Fitting a nanobody to a charged surface of a Nudix hydrolase domain

A surface that mixes charged and hydrophobic side chains poses a problem of balance. A binder gains by covering nonpolar groups, but pays for stripping water from neighbouring charges unless it offers them new partners. The target here, a Nudix hydrolase domain-containing protein from Pseudomonadota, presents such a surface to a nanobody. All structures and binding outcomes below are computed, not measured.

Target sequence: MTPPVQPGAILVGVGVIILRDGRVLLGERAGAHGAGTWALPGGHLEFGETVADCARREALEETGLVLHDIAPAPYASDVFADAGQHYVTLFVTAQATGTPAVLEPAKCLGWTWCRWSDLPGPLFAPLQSLHASGFVPAGTA

Starting nanobody: QVQLQESGGGLVQPGGSLRLSCAASGSTSSILYMGWYRQPPGKQREWVATILKNGRAAYADSVKGRFAISRDNAKNTVYLQMNDLKPEDTAVYYCNAKLEIGRSWGQGTQVTVSS

Structure prediction before any mutation:
């Protein structure tokens, strides 16, 4: 007998592809869901936020970076059956000023600038989905 | 434990200005960053601005260029200068502080923009 798949609410997250010198900013997840995987800065889209507002808020709060030139990127849809969650992740690209810092150490072990063609593994599922889709951020080839 | 107290709300005409204050007390060294949210009538609470200890800040698009968040680290106080106020800025404004676990919230201060 297979475990039941929970019918869950579909949740919306935002992932922020922060670009600098041909690289993207990734962090190793800590704590709860997806610990030990590599992910973009980001989080839940809160009620009333635009996608860009969510990106600005999450990037500042997690990394200390101030974003500019925010642009849409593709989305991903990921089911986390073990947690009973289904996320649609809206990605944006952005430039940023400042030096990244770990401002929420319970959630992130550190930030690293990575080449898109040579990402660390394992990737957090939404980022894995985006990468596997063939998307390439501008200026990172 | 961190306690937050907002002040500075009131009634103002469109195009006017207000300055909100949020004083933090208690275990203030445990605060990672602070910010403002607002709850318009009949709507859910929405993000307005966040400020880090080093003074870097980010703003919702709806207030960018009109609002400025600042902090006085010696007083553990965060301010929100609100200029060119519009009727859609009418809300209860809540200060918050992010702690290592969870957030602390103030009780809110009412801002009403009407002619």
């Amino acid at each position: 007998m297979t475990p039941p798949v929970q019918p869950g609410a579909i949740l919306v997250g935002v992932g922020v592809i922060i670009l600098r010198d041909g690289r993207v900013l990734l962090g190793e997840r800590a704590g709860a869901h997806g610990a030990g995987t590599w992910a973009l800065p980001g989080g839940h889209l809160e009620f009333g936020e635009t996608v860009a507002d969510c990106a600005r808020r999450e990037a500042l709060e997690e990394t200390g970076l101030v974003l500019h030139d925010i642009a849409p990127a593709p989305y991903a849809s990921d089911v986390f059956a073990d947690a009973g969650q289904h996320y649609v992740t809206l990605f944006v690209t952005a430039q940023a000023t400042g030096t990244p810092a770990v401002l929420e150490p319970a959630k992130c072990l550190g930030w690293t600038w990575c080449r898109w063609s040579d990402l660390p593994g394992p990737l957090f599922a939404p980022l894995q989905s985006l990468h596997a889709s063939g998307f390439v951020p501008a200026g990172t080839a | 434990q961190v306690q937050l107290q907002e002040s500075g709300g009131g009634l103002v005409q469109p195009g006017g200005s207000l300055r909100l204050s949020c004083a933090a007390s208690g275990s203030t060294s445990s605060i990672l960053y602070m910010g403002w949210y607002r709850q318009p009538p009949g709507k859910q609470r929405e993000w307005v601005a966040t400020i880090l200890k080093n003074g870097r800040a980010a703003y919702a698009d709806s207030v960018k260029g009109r609002f400025a968040i600042s902090r006085d680290n010696a007083k553990n106080t965060v301010y929100l200068q609100m200029n060119d106020l519009k009727p859609e800025d009418t809300a209860v404004y809540y200060c918050n502080a992010k702690l290592e676990i969870g957030r602390s919230w103030g009780q809110g201060t009412q801002v009403t923009v009407s002619s």

Numbering is sequential along each chain, without an antibody scheme. The site includes the target's helical residues Asp53, Arg56, Arg57, Leu60 and Glu61, strand residue Val66, and loop residues Gly64 and Leu103 to Ala106. Each mutant is made from, and compared with, the best design so far, called the parent. Mutations always refer to the binder.

With Tyr33→Thr + Thr50→Leu + Tyr59→Ala, predicted binding is greatly reduced. Shortening residue 33, in CDR1, removes hydrogen bonds and packing with target Glu61 and Glu104. In CDR2, Leu50 reaches target Arg57 but cannot donate threonine's hydrogen bond to target Glu61, while residue 59 stays peripheral. Depriving the carboxylates of partners is a plausible cause, although none of the three mutations is tested separately.

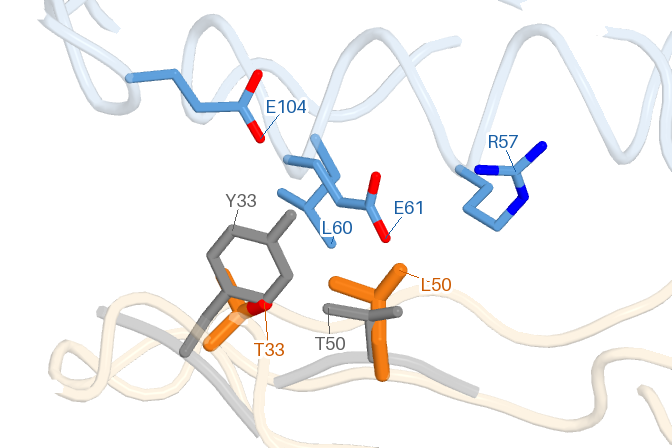
Thr50→Leu and Tyr33→Thr, with old side chains in gray, new ones in orange, and target Arg57, Leu60, Glu61 and Glu104 in blue. Each close-up shows one of several predicted models, with close polar atoms joined by dashes; a bond that most other predictions lack is treated as absent in the text.

Thr28→Val leaves predicted binding essentially unchanged. This CDR1 position makes no steady contact with the target in either form, so exchanging a hydroxyl for a methyl probably matters little. The parent is retained.

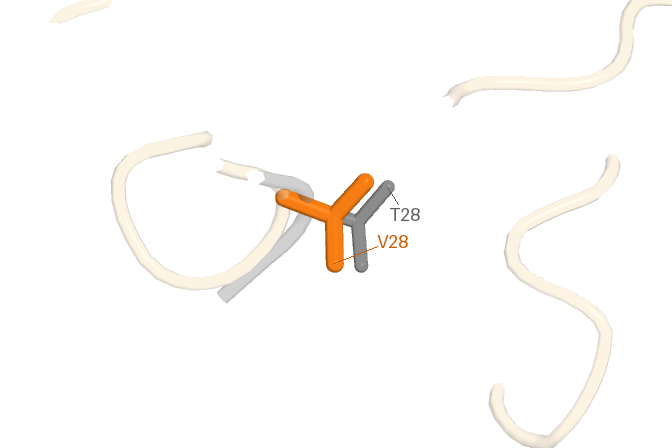
Thr28→Val, with no target residue near enough to draw.

The mutant Leu32→Val + Ala57→Pro + Tyr59→Arg is expected to be a weaker binder. All three positions, the first in CDR1 and the others in CDR2, only graze the target, before and after. However, binder Tyr33 stops packing against target Glu104, which suggests an indirect effect on a neighbouring contact.

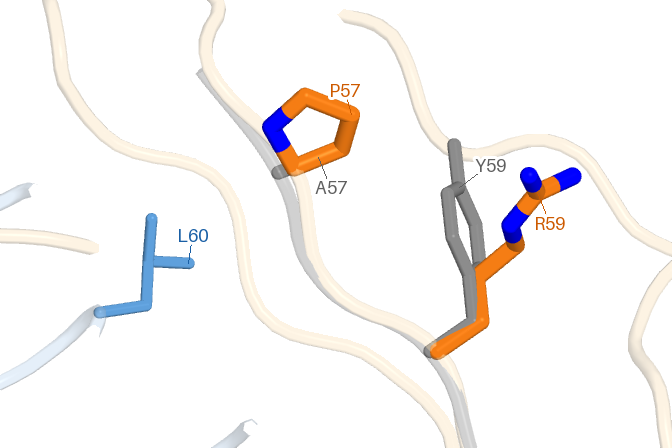
Ala57→Pro and Tyr59→Arg, shown with target Leu60.

Glu100→Leu improves predicted binding, and this mutant becomes the parent. The CDR3 glutamate has no steady contact, whereas leucine lightly touches target Pro105 and Ala106. An uncharged side chain plausibly suits these nonpolar residues better, especially beside the acidic target Glu104. The gain comes despite the loss of a hydrogen bond from binder Arg56 to the backbone of target Gly64.

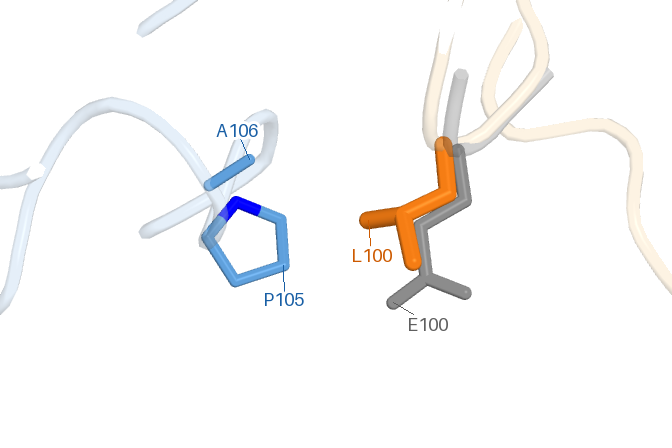
Glu100→Leu beside target Pro105 and Ala106.

With Tyr33→Arg + Arg56→Ala + Leu100→Glu, predicted binding is sharply reduced. Binder Arg33 forms salt bridges with target Glu61 and Glu104 but no longer packs against the latter. Binder Ala56 gives up packing on target Val66, and the favourable mutation at 100 is reversed. Whatever each contributes, the new charge pairs do not rescue the combination.

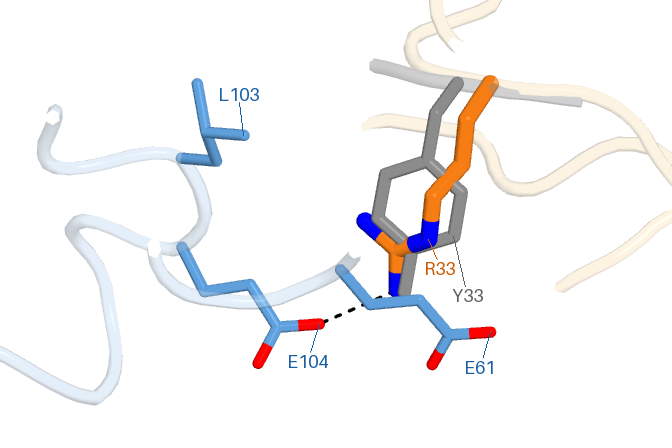
Tyr33→Arg with target Glu61, Leu103 and Glu104.

Lys98→Val is expected to give a much weaker binder. In the parent this CDR3 lysine only brushes target Glu104, yet the mutant cannot be placed confidently on the target. A positive charge near the acidic residues may matter, but the contacts alone do not explain so large a loss.

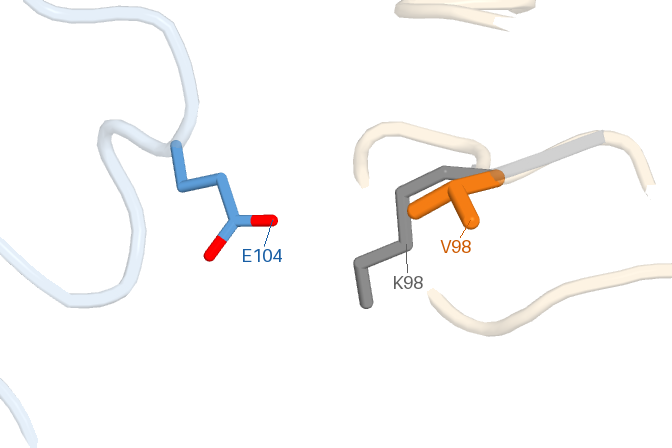
Lys98→Val laid onto the parent's pose, beside target Glu104.

For Arg56→Gly + Lys98→Val + Leu100→Glu, predicted binding is again greatly reduced, and no reliable pose emerges. Glycine removes the side chain that rests on target Val66, but its effect cannot be separated from those of valine at 98 and glutamate at 100, each already disfavoured on its own.

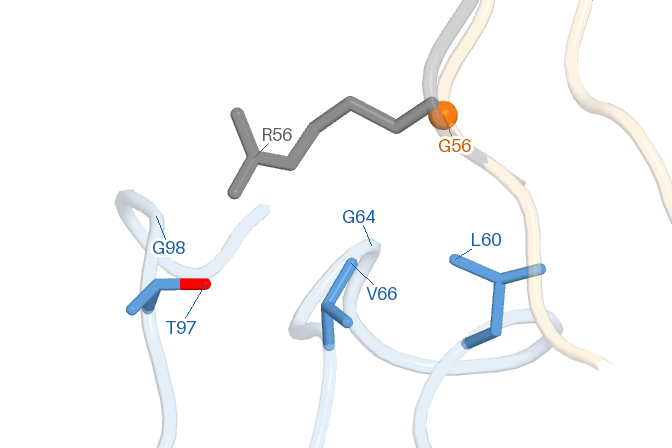
Arg56→Gly with target Leu60, Gly64 and Val66.

Thr50→Ile strongly reduces predicted binding and leaves the pose uncertain. The parent's threonine packs against target Leu60 and Glu61 and hydrogen-bonds to the latter. Isoleucine keeps the branched shape but replaces the hydroxyl with a larger, nonpolar group. As with leucine earlier, the likely cost is covering a carboxylate while taking away its partner.

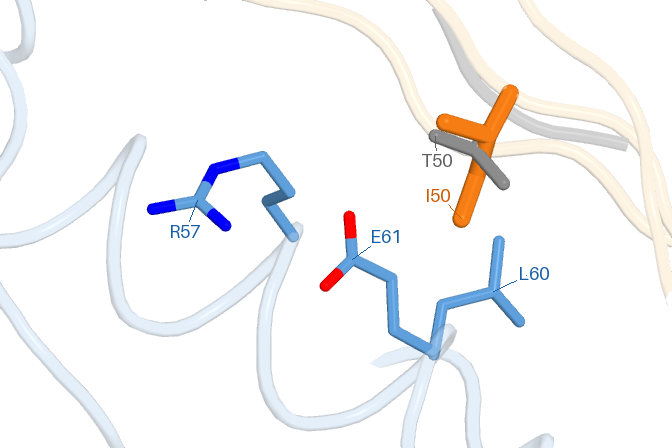
Thr50→Ile beside target Arg57, Leu60 and Glu61.

The Leu52→Met mutant is expected to be a far weaker binder, with no dependable model of its complex. In CDR2, Leu52 sits against target Leu60, Gly64 and Leu103. Methionine is also hydrophobic, but longer, unbranched and more flexible, so this patch appears to select for shape.

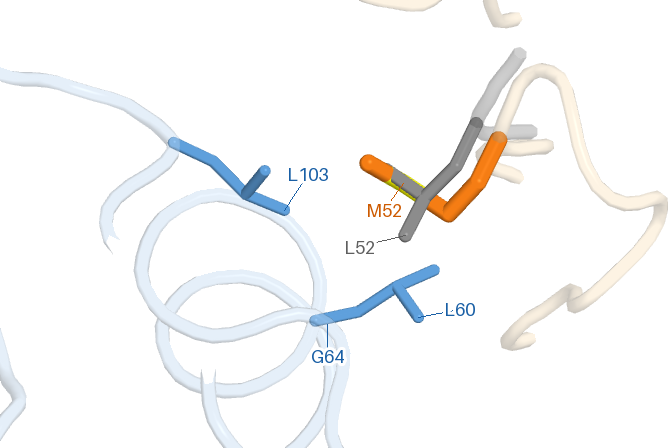
Leu52→Met among target Leu60, Gly64 and Leu103.

With Thr50→Ile + Arg56→Lys + Tyr59→Asn, predicted binding is much reduced. Binder Lys56 keeps the packing on target Val66 and hydrogen-bonds to the backbone of target Gly64, while residue 59 remains marginal. Binder Ile50, however, loses both the hydrogen bond to target Glu61 and the packing on target Leu60. Given its effect alone, it is the probable cause.

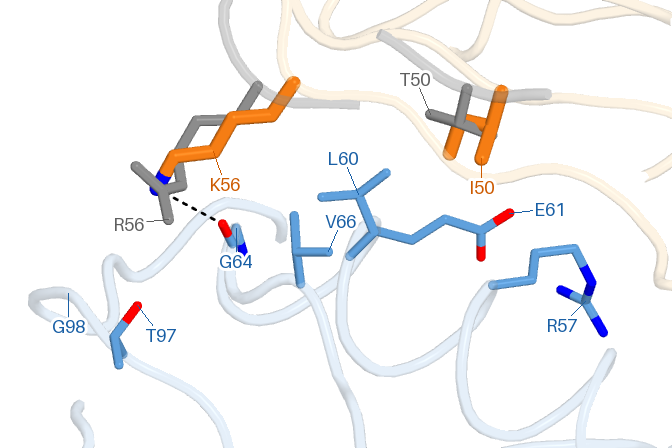
Arg56→Lys and Thr50→Ile with target Leu60, Glu61, Gly64 and Val66.

Leu32→Glu brings a large reduction in predicted binding. Either side chain merely skims target Leu103, but binder Tyr33 again loses its packing on target Glu104. Residue 32 may help position the adjacent ring, and a negative charge near the target's glutamates could add a penalty.

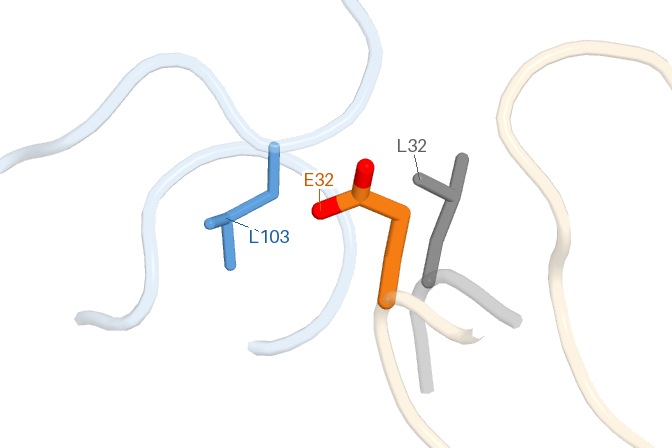
Leu32→Glu near target Leu103.

Leu52→Phe greatly reduces predicted binding, and no trustworthy pose is found. The aromatic ring is probably too bulky for the space that leucine occupies among target Leu60, Gly64 and Leu103. As with methionine, being hydrophobic does not seem to be enough.

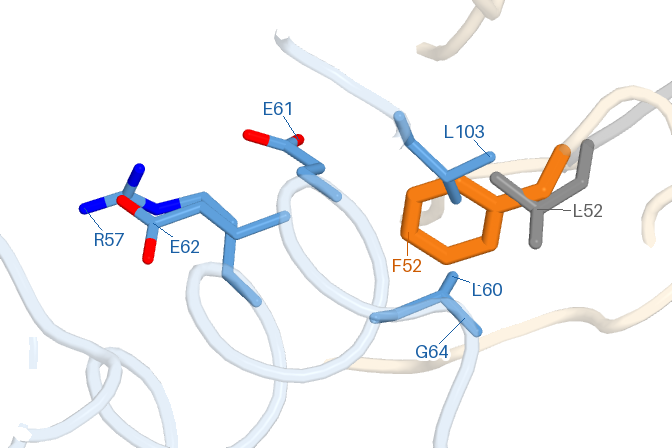
Leu52→Phe laid onto the parent's pose, with target Leu60, Glu61, Gly64 and Leu103.

The mutant Leu32→Asp + Arg56→Leu + Tyr59→Lys is expected to be a much weaker binder. The mutated positions keep similar contacts, including that of binder residue 56 with target Val66. Once more, replacing binder Leu32 coincides with lost packing between its neighbour Tyr33 and target Glu104. This fits a supporting role for the leucine, although the loss cannot be assigned to any single mutation.

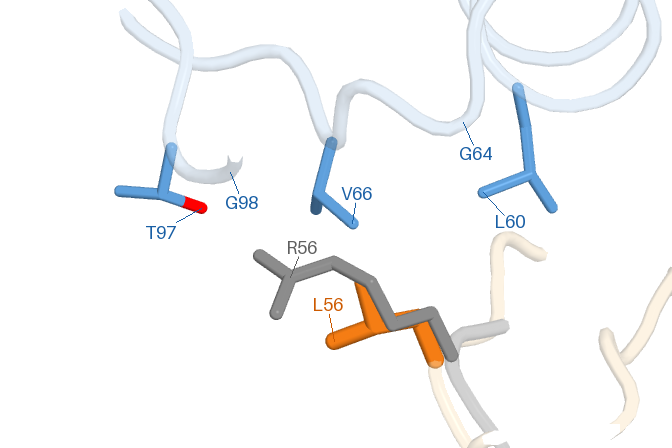
Arg56→Leu with target Leu60, Gly64 and Val66.

With Ser30→Thr + Tyr33→Phe + Arg56→Val, predicted binding is improved, and all three mutations pass into the new parent. Binder Phe33 still packs on target Glu61 and Glu104, without tyrosine's hydrogen bonds. Binder Val56 makes only light contacts, and residue 30 has no steady ones. Meanwhile, binder Lys98 gains a salt bridge to target Glu104, and binder Leu100 settles against target Ala106. Lysine may be replacing the lost hydroxyl as a partner for the carboxylate, but the credit belongs to the combination.

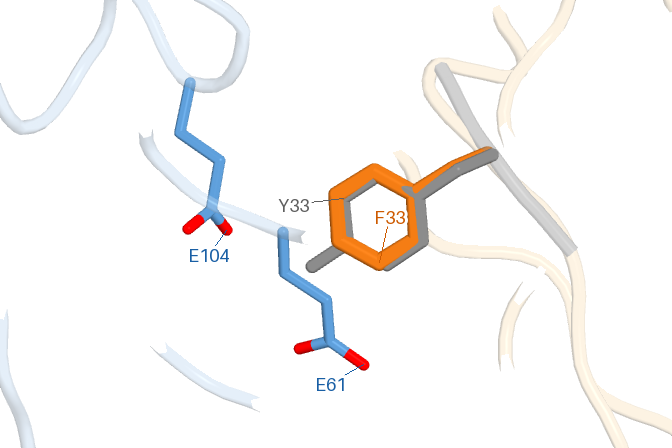
Tyr33→Phe beside target Glu61 and Glu104.

Ala58→Ile is expected to give a far weaker binder. This CDR2 alanine packs on target Leu60, and isoleucine additionally reaches target Arg56 and Val66. The added contacts do not explain the loss, though crowding against the helix is possible.

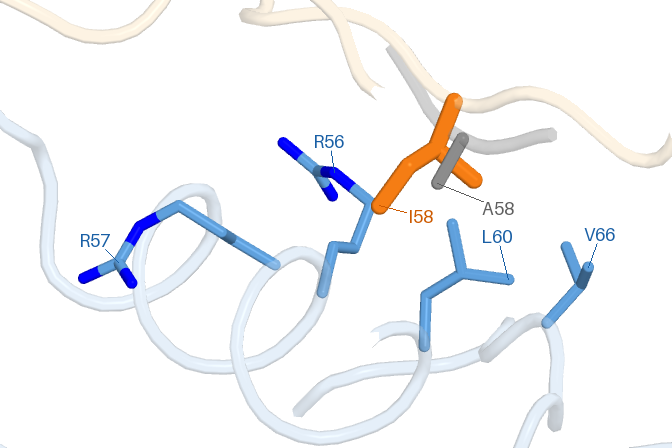
Ala58→Ile with target Arg56, Arg57, Leu60 and Val66.

After Leu52→Ile + Lys98→Arg + Leu100→Ala, predicted binding is about unchanged, and the parent stays. Binder Ile52 preserves the packing on target Leu60 and Leu103, and binder Arg98 keeps the salt bridge to target Glu104. Binder Ala100 retains only a glancing contact with target Ala106, hinting that removing glutamate here may matter as much as adding leucine.

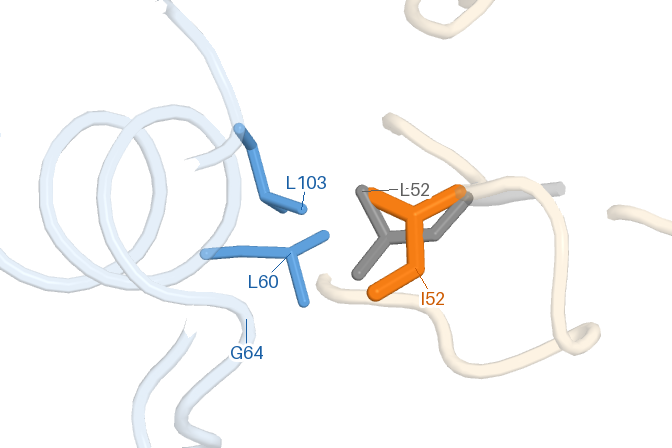
Leu52→Ile among target Leu60, Gly64 and Leu103.

The best design overall carries Ser30→Thr + Tyr33→Phe + Arg56→Val + Glu100→Leu. Its interface is confidently modelled, and it is expected to be a much stronger binder than the starting nanobody.

Final sequence: QVQLQESGGGLVQPGGSLRLSCAASGSTSTILFMGWYRQPPGKQREWVATILKNGVAAYADSVKGRFAISRDNAKNTVYLQMNDLKPEDTAVYYCNAKLLIGRSWGQGTQVTVSS

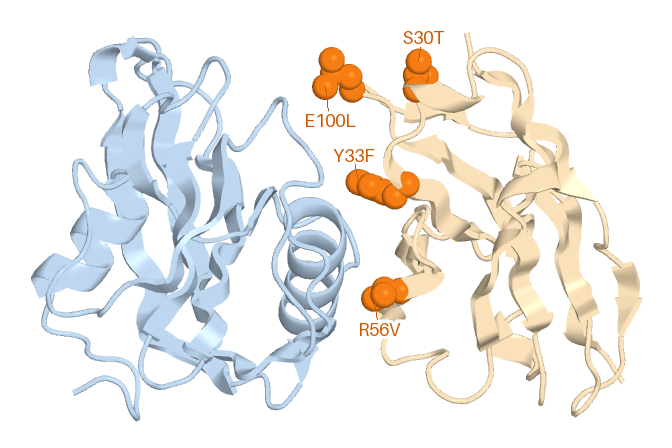
The final complex, with the target in pale blue, the binder in pale orange, and side chains that differ from the start as orange spheres.

The predictions favour a binder that covers the target's nonpolar patches while supplying partners for its glutamates. Target Glu61 takes a hydrogen bond from binder Thr50 and a salt bridge from binder Arg103, and target Glu104 pairs with a positive side chain at binder position 98. Elsewhere on the binder, the preferences are an aromatic ring at 33, leucine beside it at 32, a branched aliphatic residue at 52, a small one at 58 and a nonpolar one at 100. Framework Gln44, Trp47 and Asp61 also make contacts, but are untested. The changes to avoid, by these predictions, are an acid at 32 or 100, loss of the hydroxyl at 50 or the charge at 98, methionine or phenylalanine at 52, and extra bulk at 58.